Interviewer: A tyrosine sits on a helix at this site, amid leucines and phenylalanines. It belongs to the target, an SRPBCC domain-containing protein from Desulfovibrio, and the binder is a helical minibinder of 88 residues.

Target: MSGLFSHIMERTITVEATPWTLWKVLTEFSGYGSWNALYPEAEGAPRVGADIDAFVRLVSDKPMRTTLRVLAAEHSKELVWMARYALPGFLDMTHCFIIAPVDRYGSRFTHGIRVSGILTPLYAKALRNVAEPNLERMTQSLKARAEARR

Starting binder: NSDEKLDKLEIKLSKLLNEGNQEGQDYLQKEFGDEVAKSVVDDVMKTATTAVDVADKLIEFVDKRFPDANKYKKEFLDILEAFKKVNQ

Folding the sequences together gives this model.
Amino acid sequence: MSGLFSHIMERTITVEATPWTLWKVLTEFSGYGSWNALYPEAEGAPRVGADIDAFVRLVSDKPMRTTLRVLAAEHSKELVWMARYALPGFLDMTHCFIIAPVDRYGSRFTHGIRVSGILTPLYAKALRNVAEPNLERMTQSLKARAEARR
Amino acid sequence: NSDEKLDKLEIKLSKLLNEGNQEGQDYLQKEFGDEVAKSVVDDVMKTATTAVDVADKLIEFVDKRFPDANKYKKEFLDILEAFKKVNQ
């Protein structure tokens, strides 16, 4: 039953920008409204234990206000945050971002969302039809924005 | 159509679970507690094999655990019942 209560979406791309540049685009939350289809608004700090006040297009294209708790933040390497909806174990969303250098001027960017909990099956269609395309849009827009800055 | 009905139900469920509905969240936290929530989660994860199974088990749990009516219980149950109809 591992697939019934867990939905994982992941993207890996090569970006022609340094890990530092990627980190800046990723953590400049005030700029999300100009490029980020998955998180149209966000405010906070990329610091472990901080709460980011955000909006997310996870199960509907109408954004849902969401508090993201930062679980990991290693500059230019790793960012992880999570949201918990309803009660513990009901509906959790975790977004992990991994940045690694590829060569002198490039990076490999991997990020993924895991949605888990007993309410996950009720959202299976929305995760495929809303979250997945918005994650893809976020991935491509992050690449474009980072490469424009180099 | 049934795709549009499901989309609307998922929006209603998300709105019900939205942290902006503080009265509903306060009620759930007070009535469930961590140990009751864990028990429900464990039971559903052990026994449910489909999304309709999950809806059935949540309906049964909510009816048994919260015998008194209130607007959040009624709305949650209505969403789960409608979800079953769309997926059956």
């Amino acid at each position: 039953m591992s697939g019934l209560f867990s939905h994982i979406m992941e993207r890996t791309i090569t970006v022609e920008a340094t890990p530092w540049t990627l980190w800046k685009v990723l953590t400049e939350f005030s700029g999300y409204g100009s490029w980020n289809a998955l998180y149209p608004e966000a405010e906070g700090a990329p610091r472990v234990g901080a709460d980011i006040d955000a909006f997310v297009r996870l199960v509907s294209d109408k954004p849902m206000r969401t508090t993201l708790r930062v679980l990991a933040a290693e500059h230019s390497k790793e960012l992880v945050w999570m949201a918990r909806y309803a009660l513990p174990g009901f509906l959790d969303m975790t977004h992990c971002f991994i940045i690694a250098p590829v060569d002198r001027y490039g990076s490999r960017f991997t990020h993924g969302i895991r949605v888990s909990g007993i309410l996950t099956p009720l959202y299976a269609k929305a995760l495929r039809n809303v979250a997945e395309p918005n994650l893809e849009r976020m991935t491509q827009s992050l690449k474009a924005r980072a490469e424009a800055r180099r | 159509n049934s795709d549009e009905k499901l989309d609307k139900l998922e929006i209603k469920l998300s709105k019900l679970l939205n942290e902006g509905n503080q009265e509903g969240q306060d009620y759930l936290q007070k009535e469930f507690g961590d140990e009751v929530a864990k028990s429900v989660v464990d039971d559903v994860m052990k026994t449910a094999t489909t999304a309709v199974d999950v809806a059935d088990k949540l309906i049964e749990f909510v009816d048994k655990r919260f015998p008194d009516a209130n607007k959040y219980k009624k709305e949650f149950l209505d969403i789960l019942e409608a979800f079953k109809k769309v997926n059956q």

How should we read the results?

Designer: Every structure and outcome here comes from a model, so each is plausible but untested. Each candidate is compared with the baseline, the best design so far.

Interviewer: What does N18F do, on the binder's first helix?

Designer: It is predicted to strengthen binding greatly, and becomes the baseline. Asn18 only grazes the target's Met64 and Arg65, whereas Phe18 nestles against Met64, Tyr85, Ala86, Leu91 and that tyrosine, Tyr123. The ring probably covers a hydrophobic patch that a small amide leaves open.

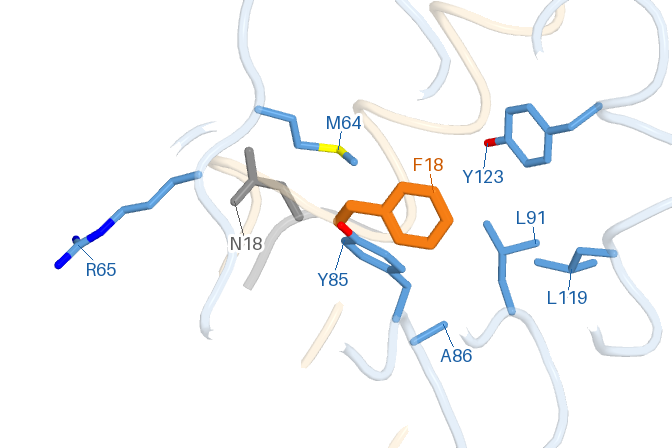
N18F near target Met64, Tyr85, Leu91 and Tyr123, with the old side chain gray, the new one orange and target residues blue. Here and below, any dashes link polar atoms that lie close in one sampled model; some don't hold up in repeat predictions, and the text doesn't count them.

Interviewer: And L6D/D53E/F83I?

Designer: That candidate ranks far lower. Asp6 adds a salt bridge to the target's Lys125, which Leu6 simply rests against. Ile83 keeps the phenylalanine's contact with target Leu122, and position 53 has no lasting contact either way. Binder Met45 loses target Gly117, but the contacts don't single out a cause.

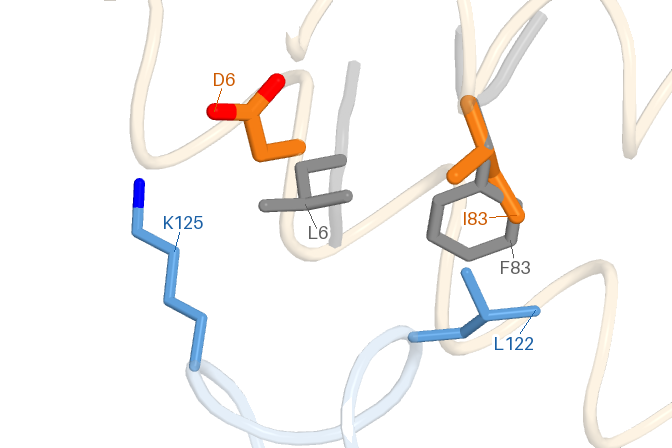
L6D and F83I with target Leu122 and Lys125.

Interviewer: What about D3P/S14D?

Designer: It is predicted to be very harmful, leaving no reliable binding arrangement. In the baseline, Asp3 lies against the target's Lys125 and Ser14 hydrogen-bonds to its Tyr123. A charge may fit poorly there, or proline may disturb the helix's start.

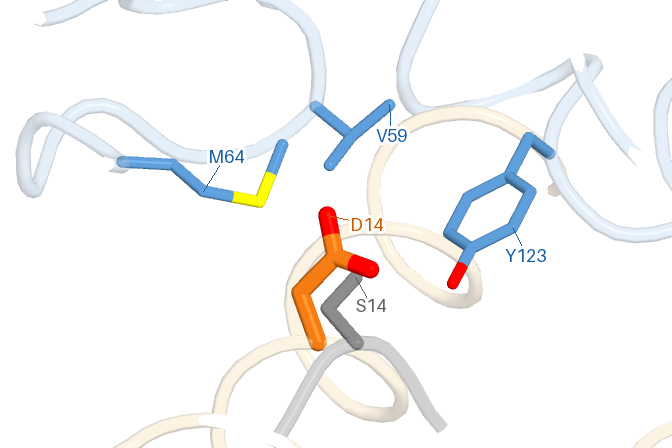
S14D overlaid on the earlier pose, near target Val59, Met64 and Tyr123.

Interviewer: How does F18D/F83P fare?

Designer: It ranks much lower, and the model cannot place it with confidence. Aspartate replaces the ring on the target's Met64 and Tyr85, while proline replaces the ring on its Leu122 and could break the fifth helix. Either might suffice.

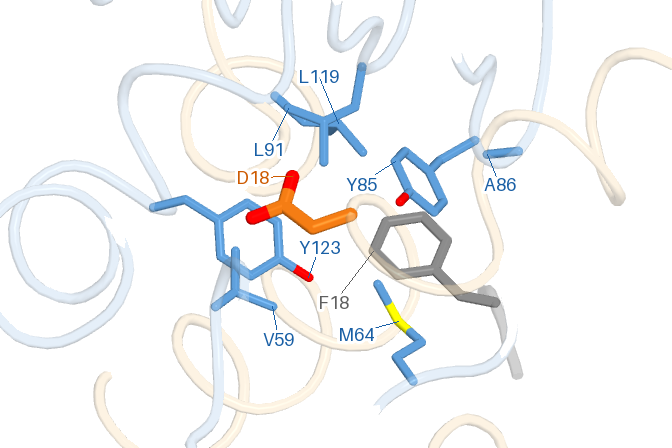
F18D overlaid on the earlier pose, near target Met64, Tyr85 and Tyr123.

Interviewer: Take E19K/F32A/V54A.

Designer: Those swaps are predicted to destabilize the complex severely, with no dependable pose. Glu19 only brushes the target's Met64, but Phe32 meets its Leu87 and Val54 its Phe5. The alanines remove hydrophobic bulk from both spots, though their effects can't be separated from the charge reversal.

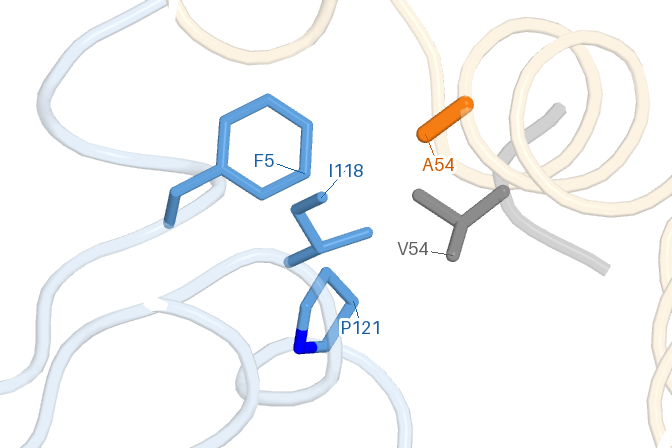
V54A with target Phe5, Ile118 and Pro121.

Interviewer: What happens with L13E?

Designer: Predicted binding weakens sharply. Leu13 lies against the target's Leu122 and Tyr123, while Glu13 holds no stable contact. The binder's Glu10 also slips off Tyr123, and Ser14 loses a backbone hydrogen bond to it. A carboxylate presumably cannot replace leucine on so oily a surface.

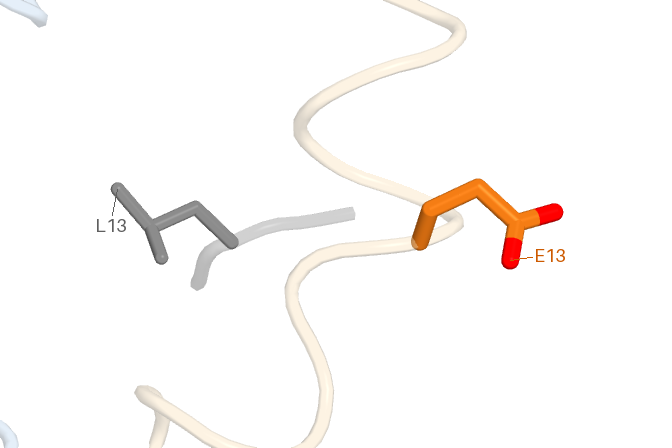
L13E, with the old binder overlaid on the new pose and no target residue close enough to draw.

Interviewer: And D3E/S14L/V41K?

Designer: It ranks far below the baseline, with no convincing pose. Glu3 keeps its charge, but Leu14 gives up the serine's hydroxyl beside target Tyr123. Lys41 brings a charge to where valine meets the target's Gly89, Phe90 and Ile118. Those two swaps seem the likelier causes.

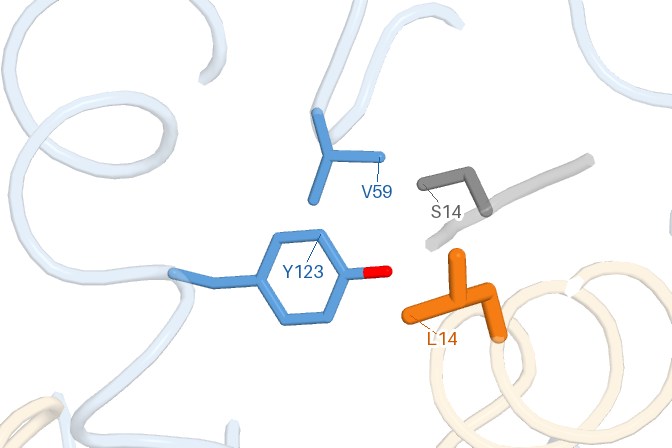
S14L overlaid on the earlier pose, near target Val59 and Tyr123.

Interviewer: What does V54A do alone?

Designer: It is predicted to be very harmful even by itself. Ala54, on the fourth helix, still touches the target's Phe5, but the surroundings rearrange. Binder Val44 leaves Phe5 and Ala37 leaves Leu87, and gains such as Ala48 reaching Phe5 don't compensate. Valine's bulk probably supports the packing here.

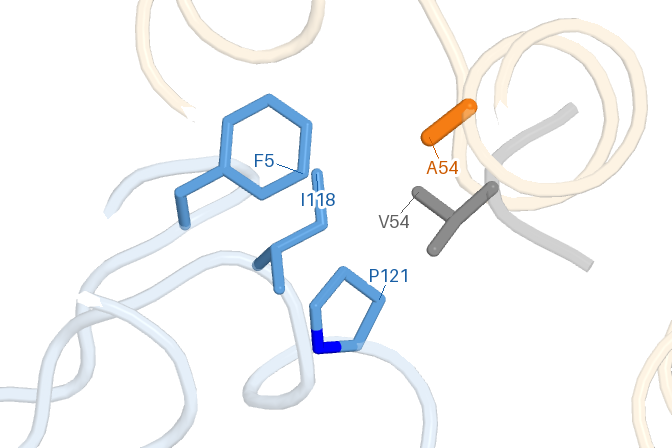
V54A with target Phe5, Ile118 and Pro121.

Interviewer: How about A37W/V44W/L80W?

Designer: The model ranks it far lower and finds no trustworthy pose. In the baseline, Ala37 meets the target's Leu87, Val44 meets Phe5 and Ile118, and Leu80 skims Leu122. Three tryptophans may simply be too large for these spaces.

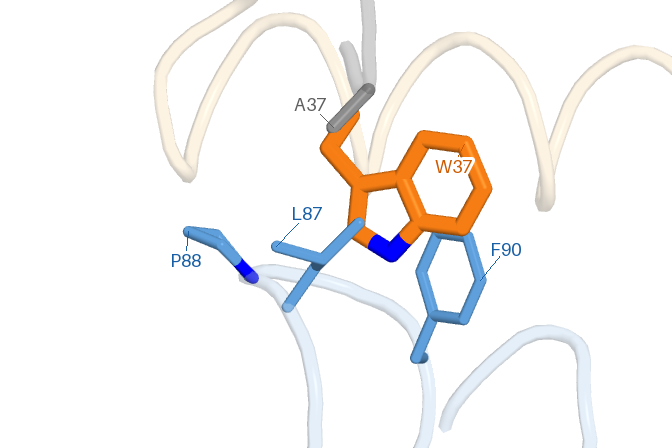
A37W overlaid on the earlier pose, near target Leu87, Pro88 and Phe90.

Interviewer: What comes of V44I/A51K?

Designer: The pair is predicted to stabilize the complex, and both swaps join the baseline. Ile44, on the third helix, keeps valine's partners, the target's Phe5 and Ile118, and may fill the space more snugly. Ala51 rests on target Pro121, whereas Lys51 only grazes it, Leu4 and Ala124. Binder Leu58 also reaches Leu119. Neither swap can take sole credit.

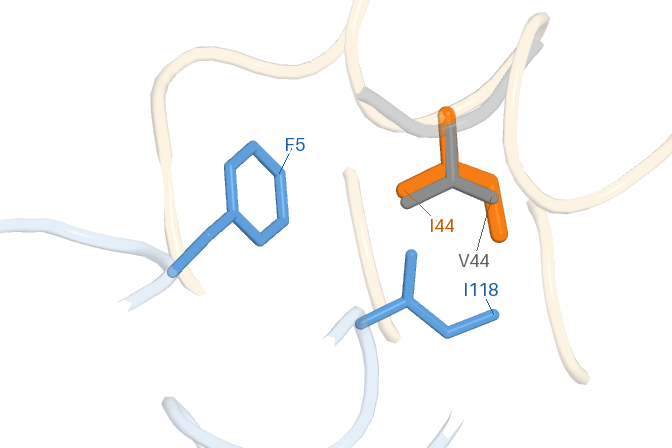
V44I with target Phe5 and Ile118.

Interviewer: And N21W/Q25F/L28V, on the second helix?

Designer: That candidate ranks higher and becomes the baseline. Gln25 hydrogen-bonds to the backbone of target Arg84, while Phe25 lies across Ala86, Leu87 and Phe90, a loop that should suit an aromatic ring. Trp21, like the asparagine, makes only glancing contact, and Val28 touches the loop less than leucine does. Binder Gln29 gains Leu87, while Ser14 loses its backbone hydrogen bond to Tyr123. Phe25 is a plausible contributor, but it isn't isolated.

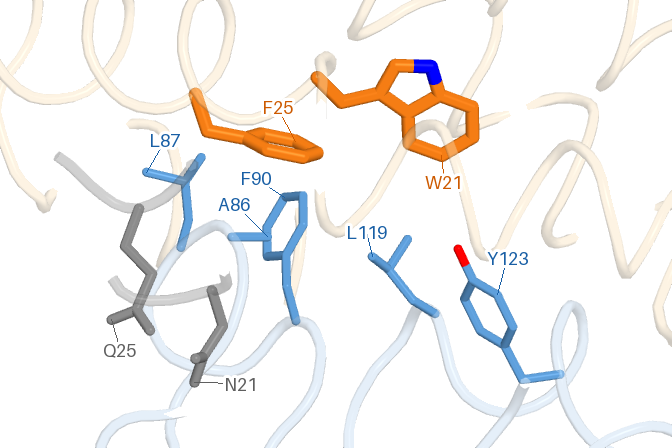
Q25F and N21W near target Ala86, Leu87, Phe90 and Tyr123, with the old binder overlaid on the new pose.

Interviewer: What about F25Q/A55L?

Designer: It is predicted to weaken binding substantially. Gln25 hydrogen-bonds to the backbone of target Ala86 and still touches Leu87, but gives up Phe90. Leu55 reaches target Leu122, which alanine doesn't, and Ser14 hydrogen-bonds to Tyr123 again. Losing the ring may outweigh these gains, or Leu55 may crowd its neighbor Val54, which loses target Pro121.

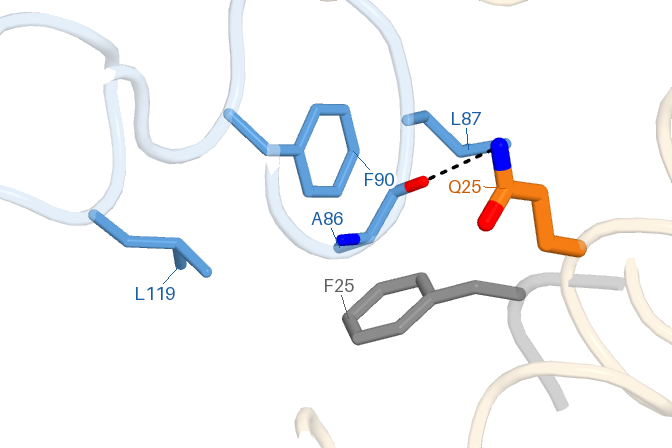
F25Q with target Ala86, Leu87 and Phe90.

Interviewer: How does L13Y/M45L do?

Designer: It ranks much lower, and its placement is uncertain. Leu13 fits against the target's Leu122 and Tyr123, and Met45 against Phe5, Gly117 and Ile118. Tyrosine may be too bulky, or branched leucine may fit worse than flexible methionine.

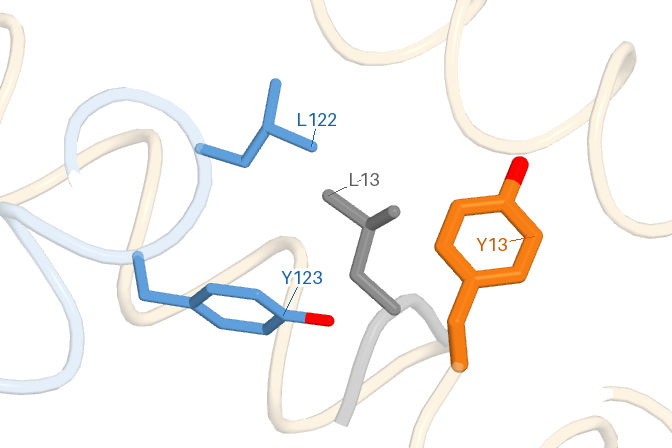
L13Y overlaid on the earlier pose, near target Leu122 and Tyr123.

Interviewer: And S14A?

Designer: It is predicted to be very harmful, and no reliable pose emerges. Ser14's steady contact in this baseline is with the target's Val59, which doesn't explain such a drop. Since candidates with aspartate and leucine here also lose their pose, both small size and the hydroxyl may matter.

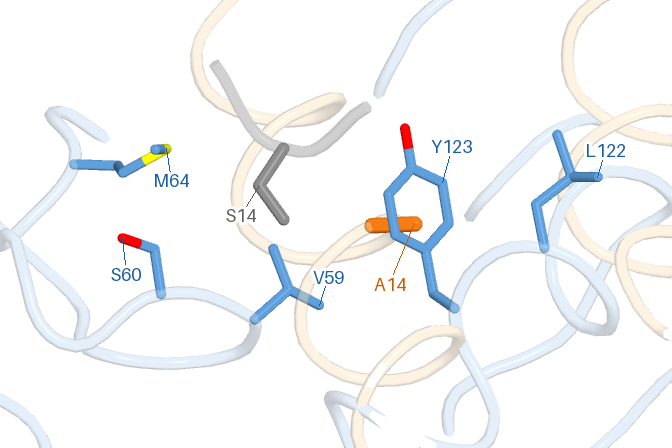
S14A overlaid on the earlier pose, near target Val59, Ser60 and Tyr123.

Interviewer: What does F25V/L80F give?

Designer: A complex predicted to be far less stable. Phe25 covers the target's Ala86, Leu87 and Phe90, and Leu80 meets Leu122, but neither replacement keeps a lasting contact, and the binder shifts. Valine may be too short for the loop, or Phe80 too large for its space.

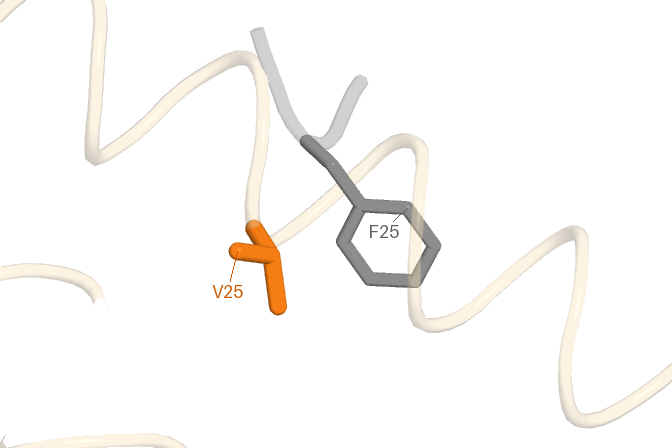
F25V, with the old binder overlaid on the new pose and no target residue close enough to draw.

Interviewer: And M45E?

Designer: It is predicted to be harmless, ranking about level, so the baseline keeps methionine. Glu45 still touches the target's Phe5 but lets go of Gly117 and Ile118. Perhaps its carbon stem does the packing while the charge faces water.

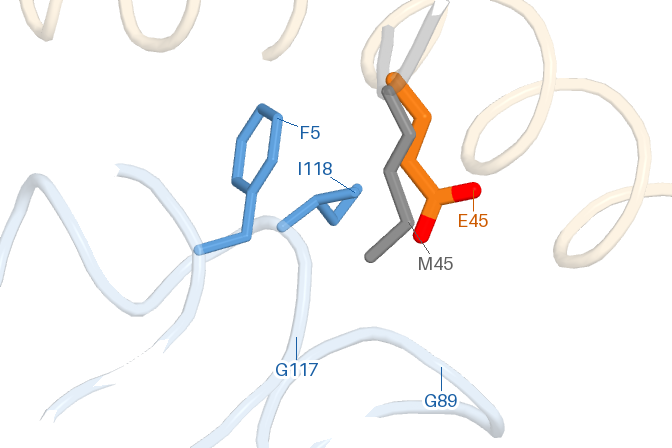
M45E with target Phe5, Gly117 and Ile118.

Interviewer: Which design comes out best overall?

Designer: The one carrying N18F/N21W/Q25F/L28V/V44I/A51K. It ranks far above the start, with a confidently predicted interface.

Its sequence: NSDEKLDKLEIKLSKLLFEGWQEGFDYVQKEFGDEVAKSVVDDIMKTATTKVDVADKLIEFVDKRFPDANKYKKEFLDILEAFKKVNQ

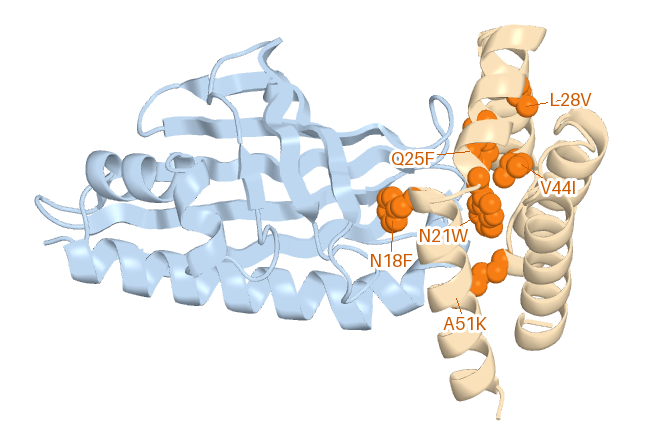
The whole final complex, with the target pale blue, the binder pale orange and side chains that differ from the start as orange spheres.

Interviewer: So what does this target want from a binder?

Designer: The predictions favor well-fitted hydrophobic side chains. Single swaps give the firmest support to Phe18 against the target's Met64 and Tyr85, Leu13 against Leu122 and Tyr123, Val54 against Phe5, and the small, polar Ser14 beside Val59. Combined swaps suggest an aromatic ring at 25 for the Leu87 and Phe90 loop, and medium aliphatic residues at 41 and 44 around Ile118. The binder's Asp3 and Asp7 pair with target Lys125, though an added salt bridge there is no guarantee of improvement.

The predictions argue against a charge at 13, replacing Ser14 and shrinking Val54. Less directly, they disfavor charges at 18 and 41, prolines in helices and oversized rings in tight spaces. Position 45 is more forgiving and tolerates glutamate.